The target was a virion structural protein.

Target sequence: MAEFSNYLENAIVNAVLRNTSYTSPTTVYVGLYTTDPTDADSGTEVSGGSYARVSVAFDAPSNGVTQNTSDLTFPTATASWGTVTHIALHDASSGGNMLFHTPLDTSKAIDSGDIFKITSGNLTVTLA

Starting binder sequence: SDSSKKYKFKFTLPNGLVFAMDVEPLTPEELKIARKNMKNILKRGEMWIYKIAKAILKFLEKKSSGELKKKYKEVIKDLEEAEKQ

Backbone model:
Amino acid sequence: MAEFSNYLENAIVNAVLRNTSYTSPTTVYVGLYTTDPTDADSGTEVSGGSYARVSVAFDAPSNGVTQNTSDLTFPTATASWGTVTHIALHDASSGGNMLFHTPLDTSKAIDSGDIFKITSGNLTVTLA
Amino acid sequence: SDSSKKYKFKFTLPNGLVFAMDVEPLTPEELKIARKNMKNILKRGEMWIYKIAKAILKFLEKKSSGELKKKYKEVIKDLEEAEKQ
């Protein structure tokens, strides 16, 4: 089940009840996790082995639904990334704030030479 | 706000993913504040947060009853009219 992070929940409440400005991130990034990030971003994100977050673009929403426009292809791993169990959306290419997180349907072990890919349409966000 | 009532705000996606967060009903005074602030959000062009917040208001309207439900409906109508600006 995909969930809002605590950061994003607080941003929504602050915007609606305290008139706090929230600028949409210019670019949203997908990060890979080997343990559950939880709402607090307390899991273990992949590091090393040429790992980098990948930017994602979403289609214009239709009926409150959007999804990644094109395939998301991570760099070729140059060392083991471990077993990826979760993905998350972030507001920066490194550091920043986690916005959403979701478990994978099936965990994936990523070894040196492997490429992790999320095909077009498989990362969907609904804003009803 | 009524601290005894929290709802799971959930969407199910075509690919089976479900997004969730905890939400609480707004009091009538908080709803007045939300009406004003969401118009400001719309005027600033902060559409990402606006659309999420509006979806939450619609969900809360469905969970509400009586006079409060009518107030939610009025706020949502007002926001949707403002979108046409």
């Amino acid at each position: 089940m995909a969930e809002f992070s605590n950061y994003l929940e607080n941003a929504i409440v602050n915007a609606v009840l305290r008139n706090t400005s929230y600028t949409s991130p210019t670019t949203v990034y997908v990060g890979l996790y080997t343990t559950d990030p939880t709402d607090a971003d307390s899991g273990t994100e992949v590091s090393g082995g040429s790992y980098a977050r990948v930017s994602v673009a979403f289609d214009a929403p239709s009926n409150g639904v959007t999804q990644n426009t094109s395939d998301l292809t991570f760099p070729t791993a140059t060392a083991s990334w471990g077993t990826v169990t979760h993905i998350a959306l972030h507001d920066a290419s490194s550091g920043g704030n986690m916005l959403f997180h979701t478990p994978l349907d099936t965990s994936k072990a990523i070894d040196s030479g492997d490429i992790f890919k999320i095909t077009s349409g498989n990362l969907t966000v609904t804003l009803a | 706000s009524d601290s005894s009532k929290k709802y799971k705000f959930k969407f199910t996606l075509p690919n089976g993913l479900v997004f969730a967060m905890d939400v609480e009903p707004l009091t009538p005074e908080e709803l007045k504040i939300a009406r004003k602030n969401m118009k400001n959000i719309l005027k600033r062009g902060e559409m990402w947060i606006y659309k999420i917040a509006k979806a939450i208001l619609k969900f809360l309207e469905k969970k509400s009853s009586g006079e409060l439900k009518k107030k939610y409906k009025e706020v949502i109508k007002d926001l949707e009219e403002a979108e046409k600006q």

All structures and effects on binding described here were computed with a model, and none was measured.

The first variant combined F11H in a binder loop, A34R in helix 1 and A55L in helix 2. The starting design could not be placed reliably on the target, so the original residues had no assignable partners. The variant came out behind the start in the prediction. Its placement was also uncertain, leaving no contacts to explain the effect of a more polar ring and two larger helical side chains.

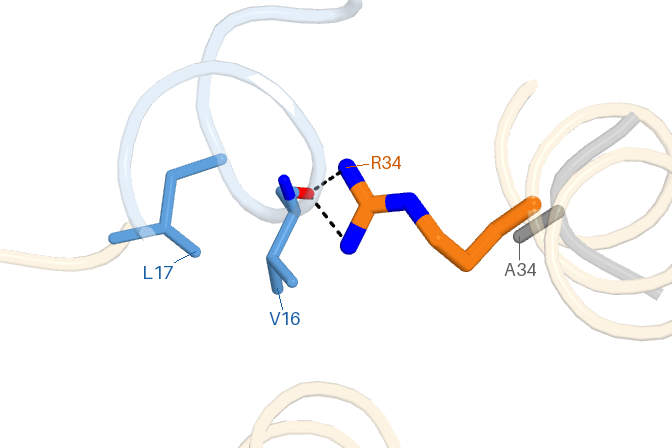
Binder replacement A34R near target V16 and L17, with the old binder overlaid on the new pose, the old side chain in gray, the new in orange and target residues in blue. Throughout, dashed lines are the polar contacts of just the one model drawn; the text goes by what most predictions agree on, which may be fewer bonds.

Again working from the start, where no contacts were defined, the next variant carried N15L and F19W in a loop and N37I in helix 1. It was inferior to the start by the score. Exchanging two amides for hydrocarbon side chains and enlarging an aromatic ring produced no settled binding mode, and the cause of the decline remained unclear.

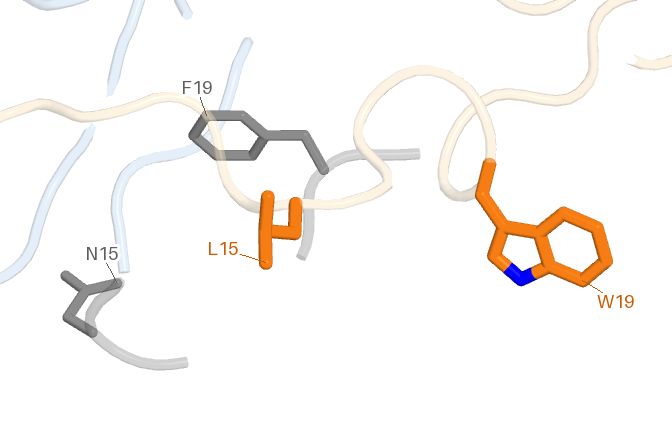
Binder replacements F19W and N15L, with the old binder overlaid on the new pose and no target residue near enough to draw.

The loop replacements D2S and F11I were made together with I49V in helix 2, all at positions without known partners in the start. This set came out behind in the prediction, and the start remained the current lead. The replacements removed a charge, a ring and a methyl group, but without a dependable complex none could be linked to the result.

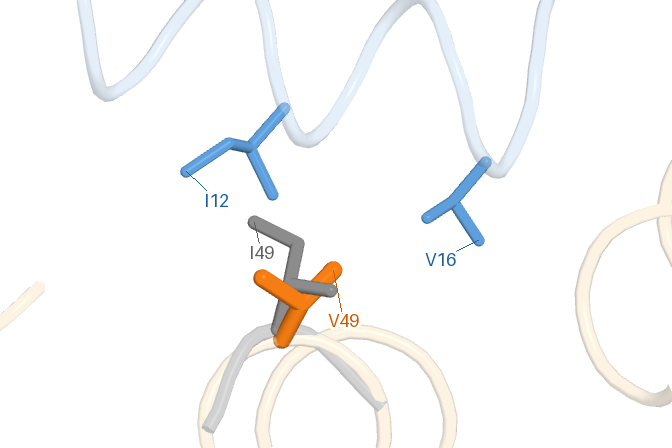
Binder replacement I49V beside target I12 and V16, with the old binder overlaid on the new pose.

R44S in helix 1 was combined with W48V and K51W in helix 2, again with no contacts assignable to the old residues. By the score, this variant was inferior to the start. It had shed two positive charges and moved a tryptophan one turn along the helix, yet its position on the target stayed unresolved and offered no explanation.

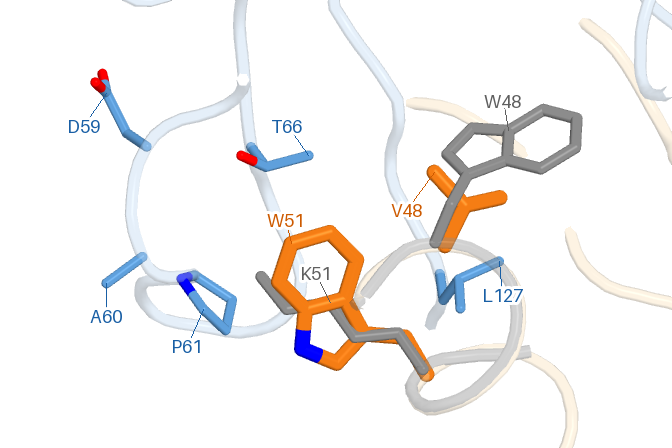
Binder replacements W48V and K51W near target D59, A60, P61, T66 and L127, with the old binder overlaid on the new pose.

Another variant of the start introduced K8R in strand 1, N40Q in helix 1 and W48F in helix 2, where the original contacts were likewise unknown. It came out far ahead in the prediction and became the current lead, with all three replacements carried forward. The binder now adopted a well-defined position. Its F48 nestled among target L8, Y22, S24, P25, F58 and F100, and made a backbone hydrogen bond to S24. Binder R8 formed a salt bridge with target E3, while Q40 only grazed target N19. A phenyl ring may fit this largely hydrophobic pocket better than the bulkier indole, and arginine pairs well with a carboxylate, but the contributions of the three replacements could not be separated.

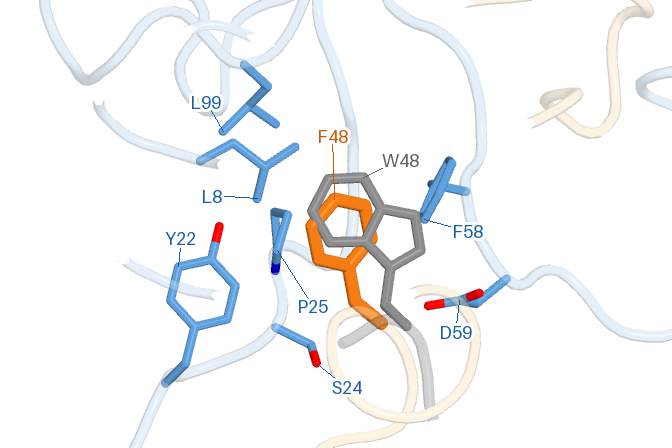
Binder replacement W48F among target L8, Y22, S24, P25, F58, D59 and L99.

The single replacement I52V shortened a helix 2 residue that lay against target F4 and I12. The variant was far inferior to the current lead by the score, and the model could no longer place it with confidence. Because only one methyl group was removed, the full reach of isoleucine was probably needed to fill the space between these hydrophobic target residues. The lower helix propensity of valine may also have contributed.

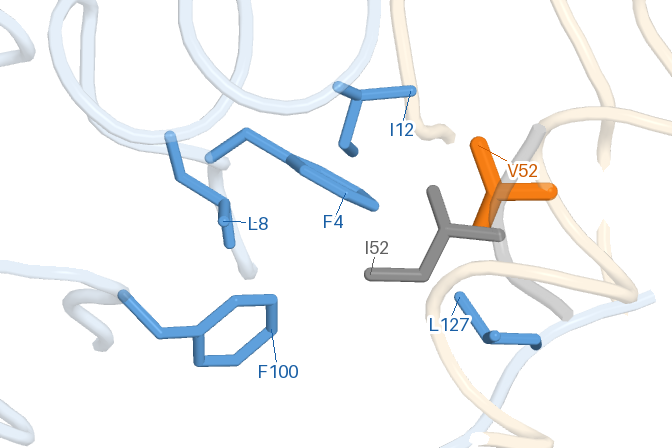
Binder replacement I52V with target F4, L8, I12, F100 and L127.

M38L, M47N and F48Y were tested together. In the current lead, binder M38 brushed target V16, M47 made a backbone hydrogen bond to target S24, and F48 occupied the pocket lined by target L8, Y22, F58 and F100. The prediction put this variant far behind, with no reliable interface. Burying a tyrosine hydroxyl in a mostly nonpolar pocket could be costly, although either methionine replacement might share responsibility.

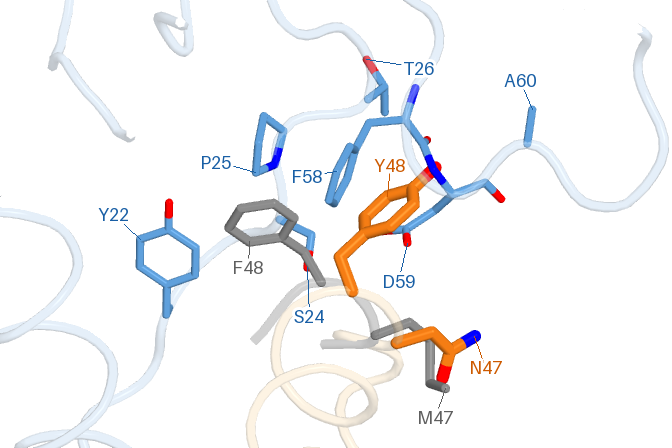
Binder replacements F48Y and M47N, superposed on the earlier pose, near target Y22, S24, P25 and F58.

The next variant altered three nonpolar residues through L13V, A34G and I49L. Binder L13 had rested on target F58 and F100, A34 had marginal contact with target V16, and I49 sat against target A11, I12 and Y22. The result was far inferior to the current lead by the score, and no clear docking arrangement remained. A shorter side chain at 13 or different branching at 49 may have spoiled the fit, and glycine may have loosened helix 1.

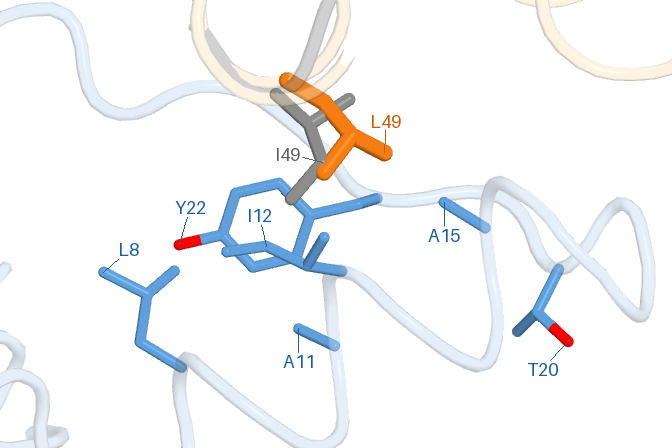
Binder replacement I49L, superposed on the earlier pose, among target L8, A11, I12, A15, T20 and Y22.

F19P was made alone, in the loop just before strand 2, where the phenylalanine had contacted target A2, E3, F4, L89, F100, H101 and T102. This variant was superior by the score and took over as the current lead. Binder P19 kept the contacts with target A2, E3, F4 and F100 and gave up the rest, while binder L17 gained a contact with target T102. Proline restricts the backbone and may have held the neighboring binder A20 ready for its backbone hydrogen bonds with target A2 and F4. The smaller ring may also have made room for binder L17.

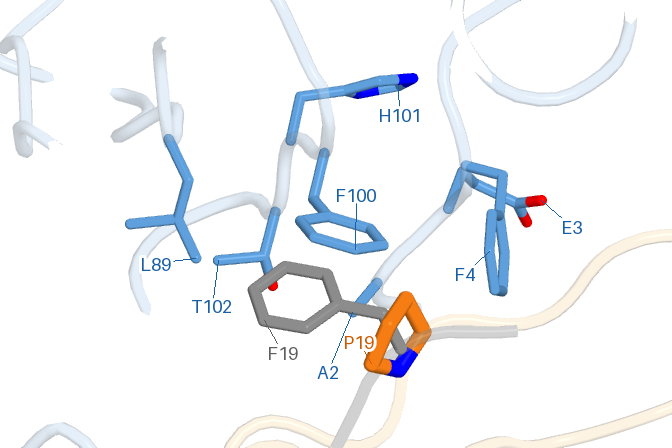
Binder replacement F19P with target A2, E3, F4, L89, F100, H101 and T102.

With P19 in place, M21I, F48M and K51I were introduced. Binder M21 in strand 2 had touched target F4 and E9, F48 filled the pocket beside target Y22 and F58, and K51 leaned on target A60. The variant fell far behind the current lead in the prediction and lacked a trustworthy placement. Flexible methionine may be a poor substitute for a flat ring among aromatic neighbors, and the isoleucines may have lacked the reach of the residues they replaced.

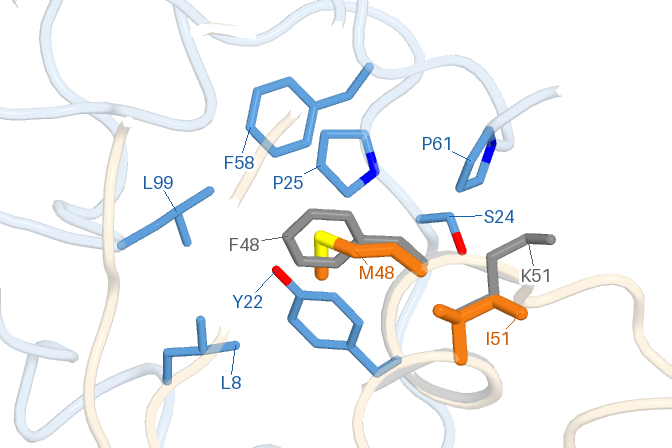
Binder replacements F48M and K51I, superposed on the earlier pose, near target L8, Y22, P25, F58 and P61.

P14A, A20L and F48D changed a loop proline that touched target F58, the strand residue paired with the backbone of target A2 and F4, and the pocket phenylalanine, respectively. By the score, the combination was far inferior to the current lead. No new contacts could be assigned. The cost of stripping water from an aspartate in a hydrophobic pocket was a plausible cause, though it was not isolated from the other two changes.

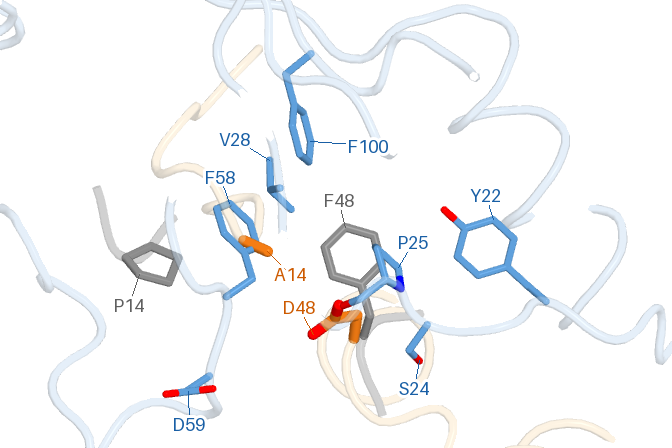
Binder replacements F48D and P14A, superposed on the earlier pose, near target Y22, S24, P25, F58 and F100.

A further variant carried L13Y, I41R and R44M. Binder L13 had contacted target F58 and F100, I41 had covered target A15, and R44 had formed a hydrogen bond with target N19. It came out far behind the current lead in the prediction, with its binding mode undefined. Each replacement offered a possible reason: tyrosine could crowd the target's aromatic rings, arginine brought charge to a nonpolar contact, and the methionine side chain could not donate a hydrogen bond.

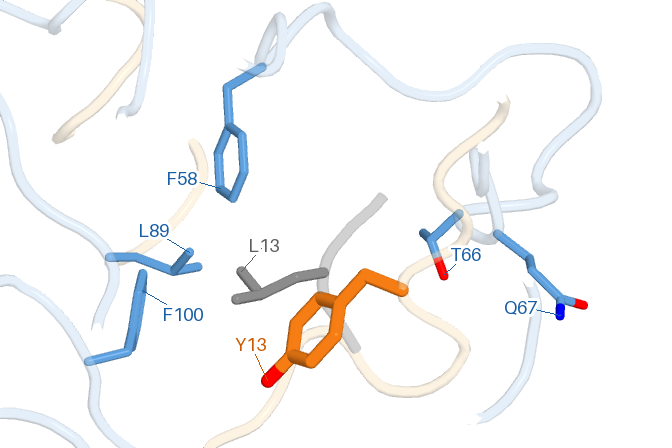
Binder replacement L13Y, superposed on the earlier pose, beside target F58, T66, Q67, L89 and F100.

R44H changed only the helix 1 arginine that was hydrogen-bonded to target N19. This proved far inferior to the current lead by the score, and the model found no convincing position for the binder. Histidine is shorter than arginine and mostly uncharged at neutral pH, so it may have failed to reach target N19 or to supply a useful charge. One hydrogen bond was, however, only a partial explanation for so large an effect.

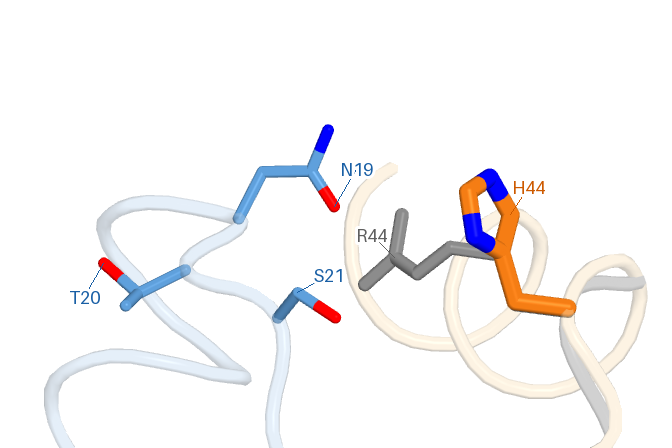
Binder replacement R44H, superposed on the earlier pose, next to target N19, T20 and S21.

Three aromatic residues were introduced by R8Y, L13W and A20Y. Previously, binder R8 had paired with target E3, L13 had lain against target F58 and F100, and A20 had bonded to the backbone of target A2 and F4. The prediction placed the variant far behind the current lead. The binder shifted, leaving Y8 without a consistent partner and W13 against target L123, T124 and V125. Binder Y20 touched target M1 and E3, formed a hydrogen bond with E3, and kept the backbone bond to A2 but not to F4. Elsewhere, binder Q40 gained a hydrogen bond to target N19 and binder I56 reached target I12, whereas binder P14 lost target F58 and binder L17 lost target L89 and L123. The added bulk probably displaced the loop and strand, and the new contacts apparently did not make up for the salt bridge and original packing.

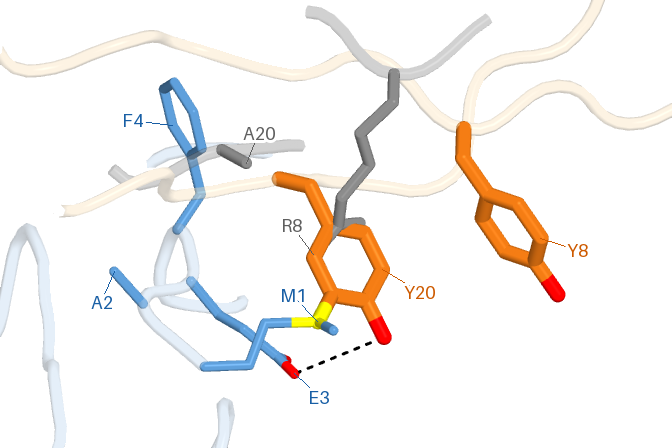
Binder replacements A20Y and R8Y alongside target M1, A2, E3 and F4.

P19F and F48W restored two starting residues and were accompanied by F59W in helix 2. Binder P19 had touched target A2, E3, F4 and F100, F48 had occupied the pocket, and F59 had no persistent target contact. The variant was far inferior to the current lead by the score and could not be docked reliably. Since F19 had been compatible with a well-defined complex earlier, an oversized indole at position 48 seemed the likelier cause, although an effect of W59 could not be excluded.

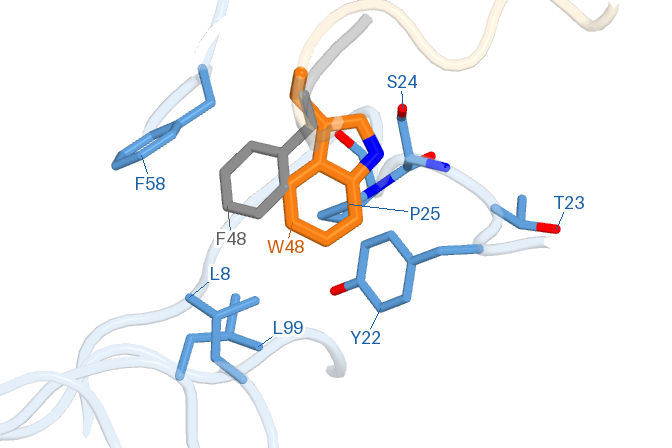
Binder replacement F48W, superposed on the earlier pose, among target L8, Y22, S24, P25, F58 and L99.

M38T and Q40V in helix 1 were combined with I52E in helix 2. The first two positions had only skimmed target V16 and N19, respectively, whereas I52 was seated against target F4 and I12. This variant came out far behind the current lead in the prediction, without a defined interface. A carboxylate would be poorly suited to those nonpolar partners, an interpretation consistent with the sensitivity of position 52 to valine, but the helix 1 changes may have added to the loss.

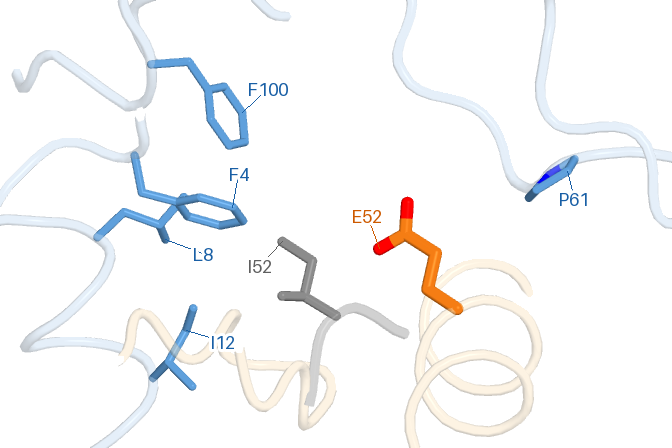
Binder replacement I52E, superposed on the earlier pose, with target F4, L8, I12, P61 and F100.

The replacements P14Q, R44G and A53L affected a contact with target F58, the hydrogen bond to target N19 and a slight contact with target V16, respectively. Together they were far inferior to the current lead by the score, and the binder's placement became uncertain. Loss of R44 could have been enough, given the result with histidine, although a more flexible loop at 14 or crowding at 53 was also possible.

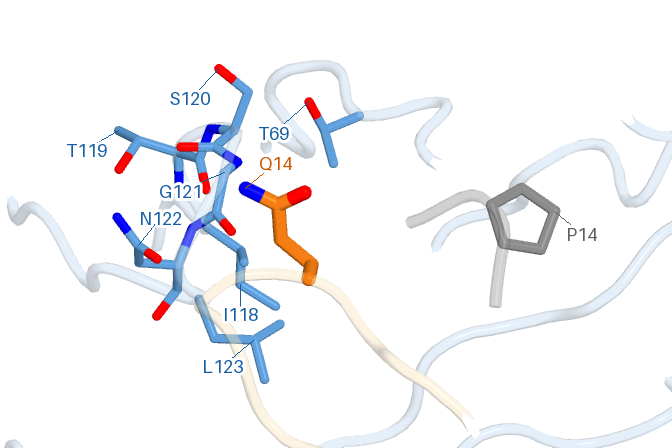
Binder replacement P14Q, superposed on the earlier pose, near target T69 and I118 through L123.

E46D removed one methylene group from the loop residue between the binder's helices. The glutamate had lain against target S21 and Y22, forming hydrogen bonds with S21 and the backbone of Y22. In the prediction, the variant came out far behind the current lead. Binder D46 bonded instead to target S24, including its backbone. Binder R44 also lost its hydrogen bond to target N19, and binder F48 lost both its contact with target Y22 and its backbone bond to target S24. As the charge was unchanged, side-chain length was the likely factor, with the shorter acid taking a different partner and disturbing its neighbors.

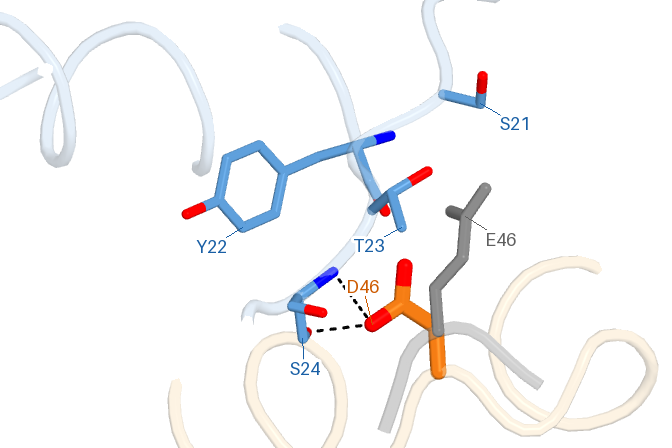
Binder replacement E46D beside target S21, Y22, T23 and S24.

L17F, V18M and P19D changed consecutive residues of a binder loop. Binder L17 had contacted target L89, T102 and L123, V18 had just reached target A2, and P19 had rested against target A2, E3, F4 and F100. The variant was far inferior to the current lead by the score and gave no credible complex. Aspartate would remove the proline's constraint and place a negative charge near target E3, while phenylalanine might overfill the space at 17, but these effects could not be told apart.

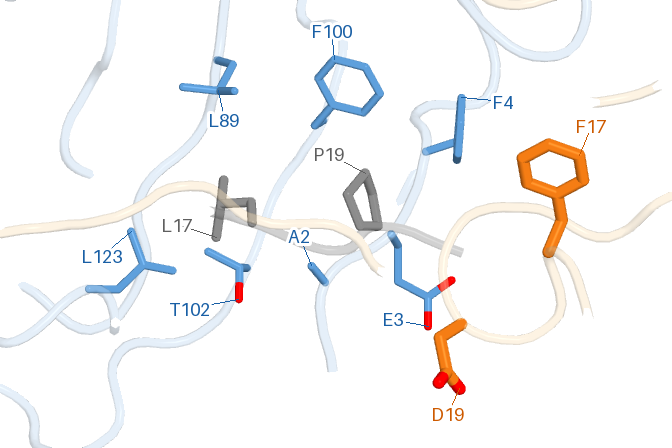
Binder replacements P19D and L17F, superposed on the earlier pose, with target A2, E3, F4, L89, F100, T102 and L123.

The best design overall was the F19P variant, which also carried K8R, N40Q and W48F. It came out far ahead of the start in the prediction and had a confidently modelled interface.

Its sequence was: SDSSKKYRFKFTLPNGLVPAMDVEPLTPEELKIARKNMKQILKRGEMFIYKIAKAILKFLEKKSSGELKKKYKEVIKDLEEAEKQ

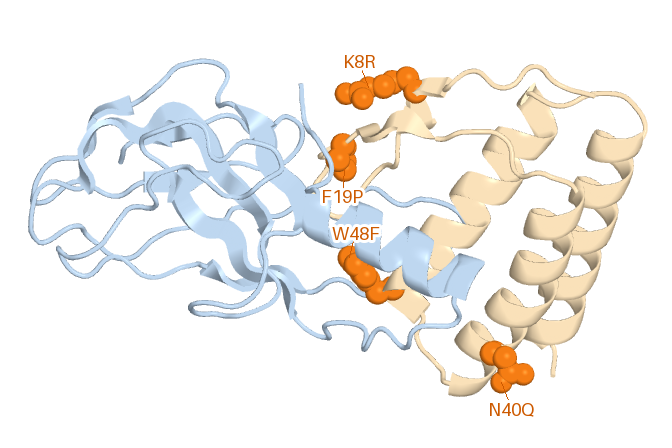
The whole final complex, with the target in pale blue, the binder in pale orange and the side chains that differ from the start as orange spheres.

Against this target, the predictions favored closely fitted hydrophobic side chains on binder helix 2: phenylalanine at 48 in the pocket formed by target L8, Y22, P25, F58 and F100, isoleucine at 49 against target A11, I12 and Y22, and isoleucine at 52 against target F4 and I12. Beside these, they favored a binder loop with L13, P14, L17 and P19 covering the surface around target F58, L89 and F100, followed by a small A20 pairing with the backbone of target A2 and F4. Binder F9, F11 and M21 added nonpolar packing around target F4. The preferred polar side chains were long ones, with binder R8 reaching target E3, R44 reaching target N19, and E46 reaching target S21 and Y22.

Single replacements gave the clearest guidance, favoring proline over phenylalanine at binder position 19 and arguing strongly against histidine at 44, aspartate at 46 and valine at 52. Less directly, the combined variants argued against larger, more polar or nonaromatic residues at 48, charged residues at 19, 41 and 52, and bulky aromatic rings at 13, 17 and 20.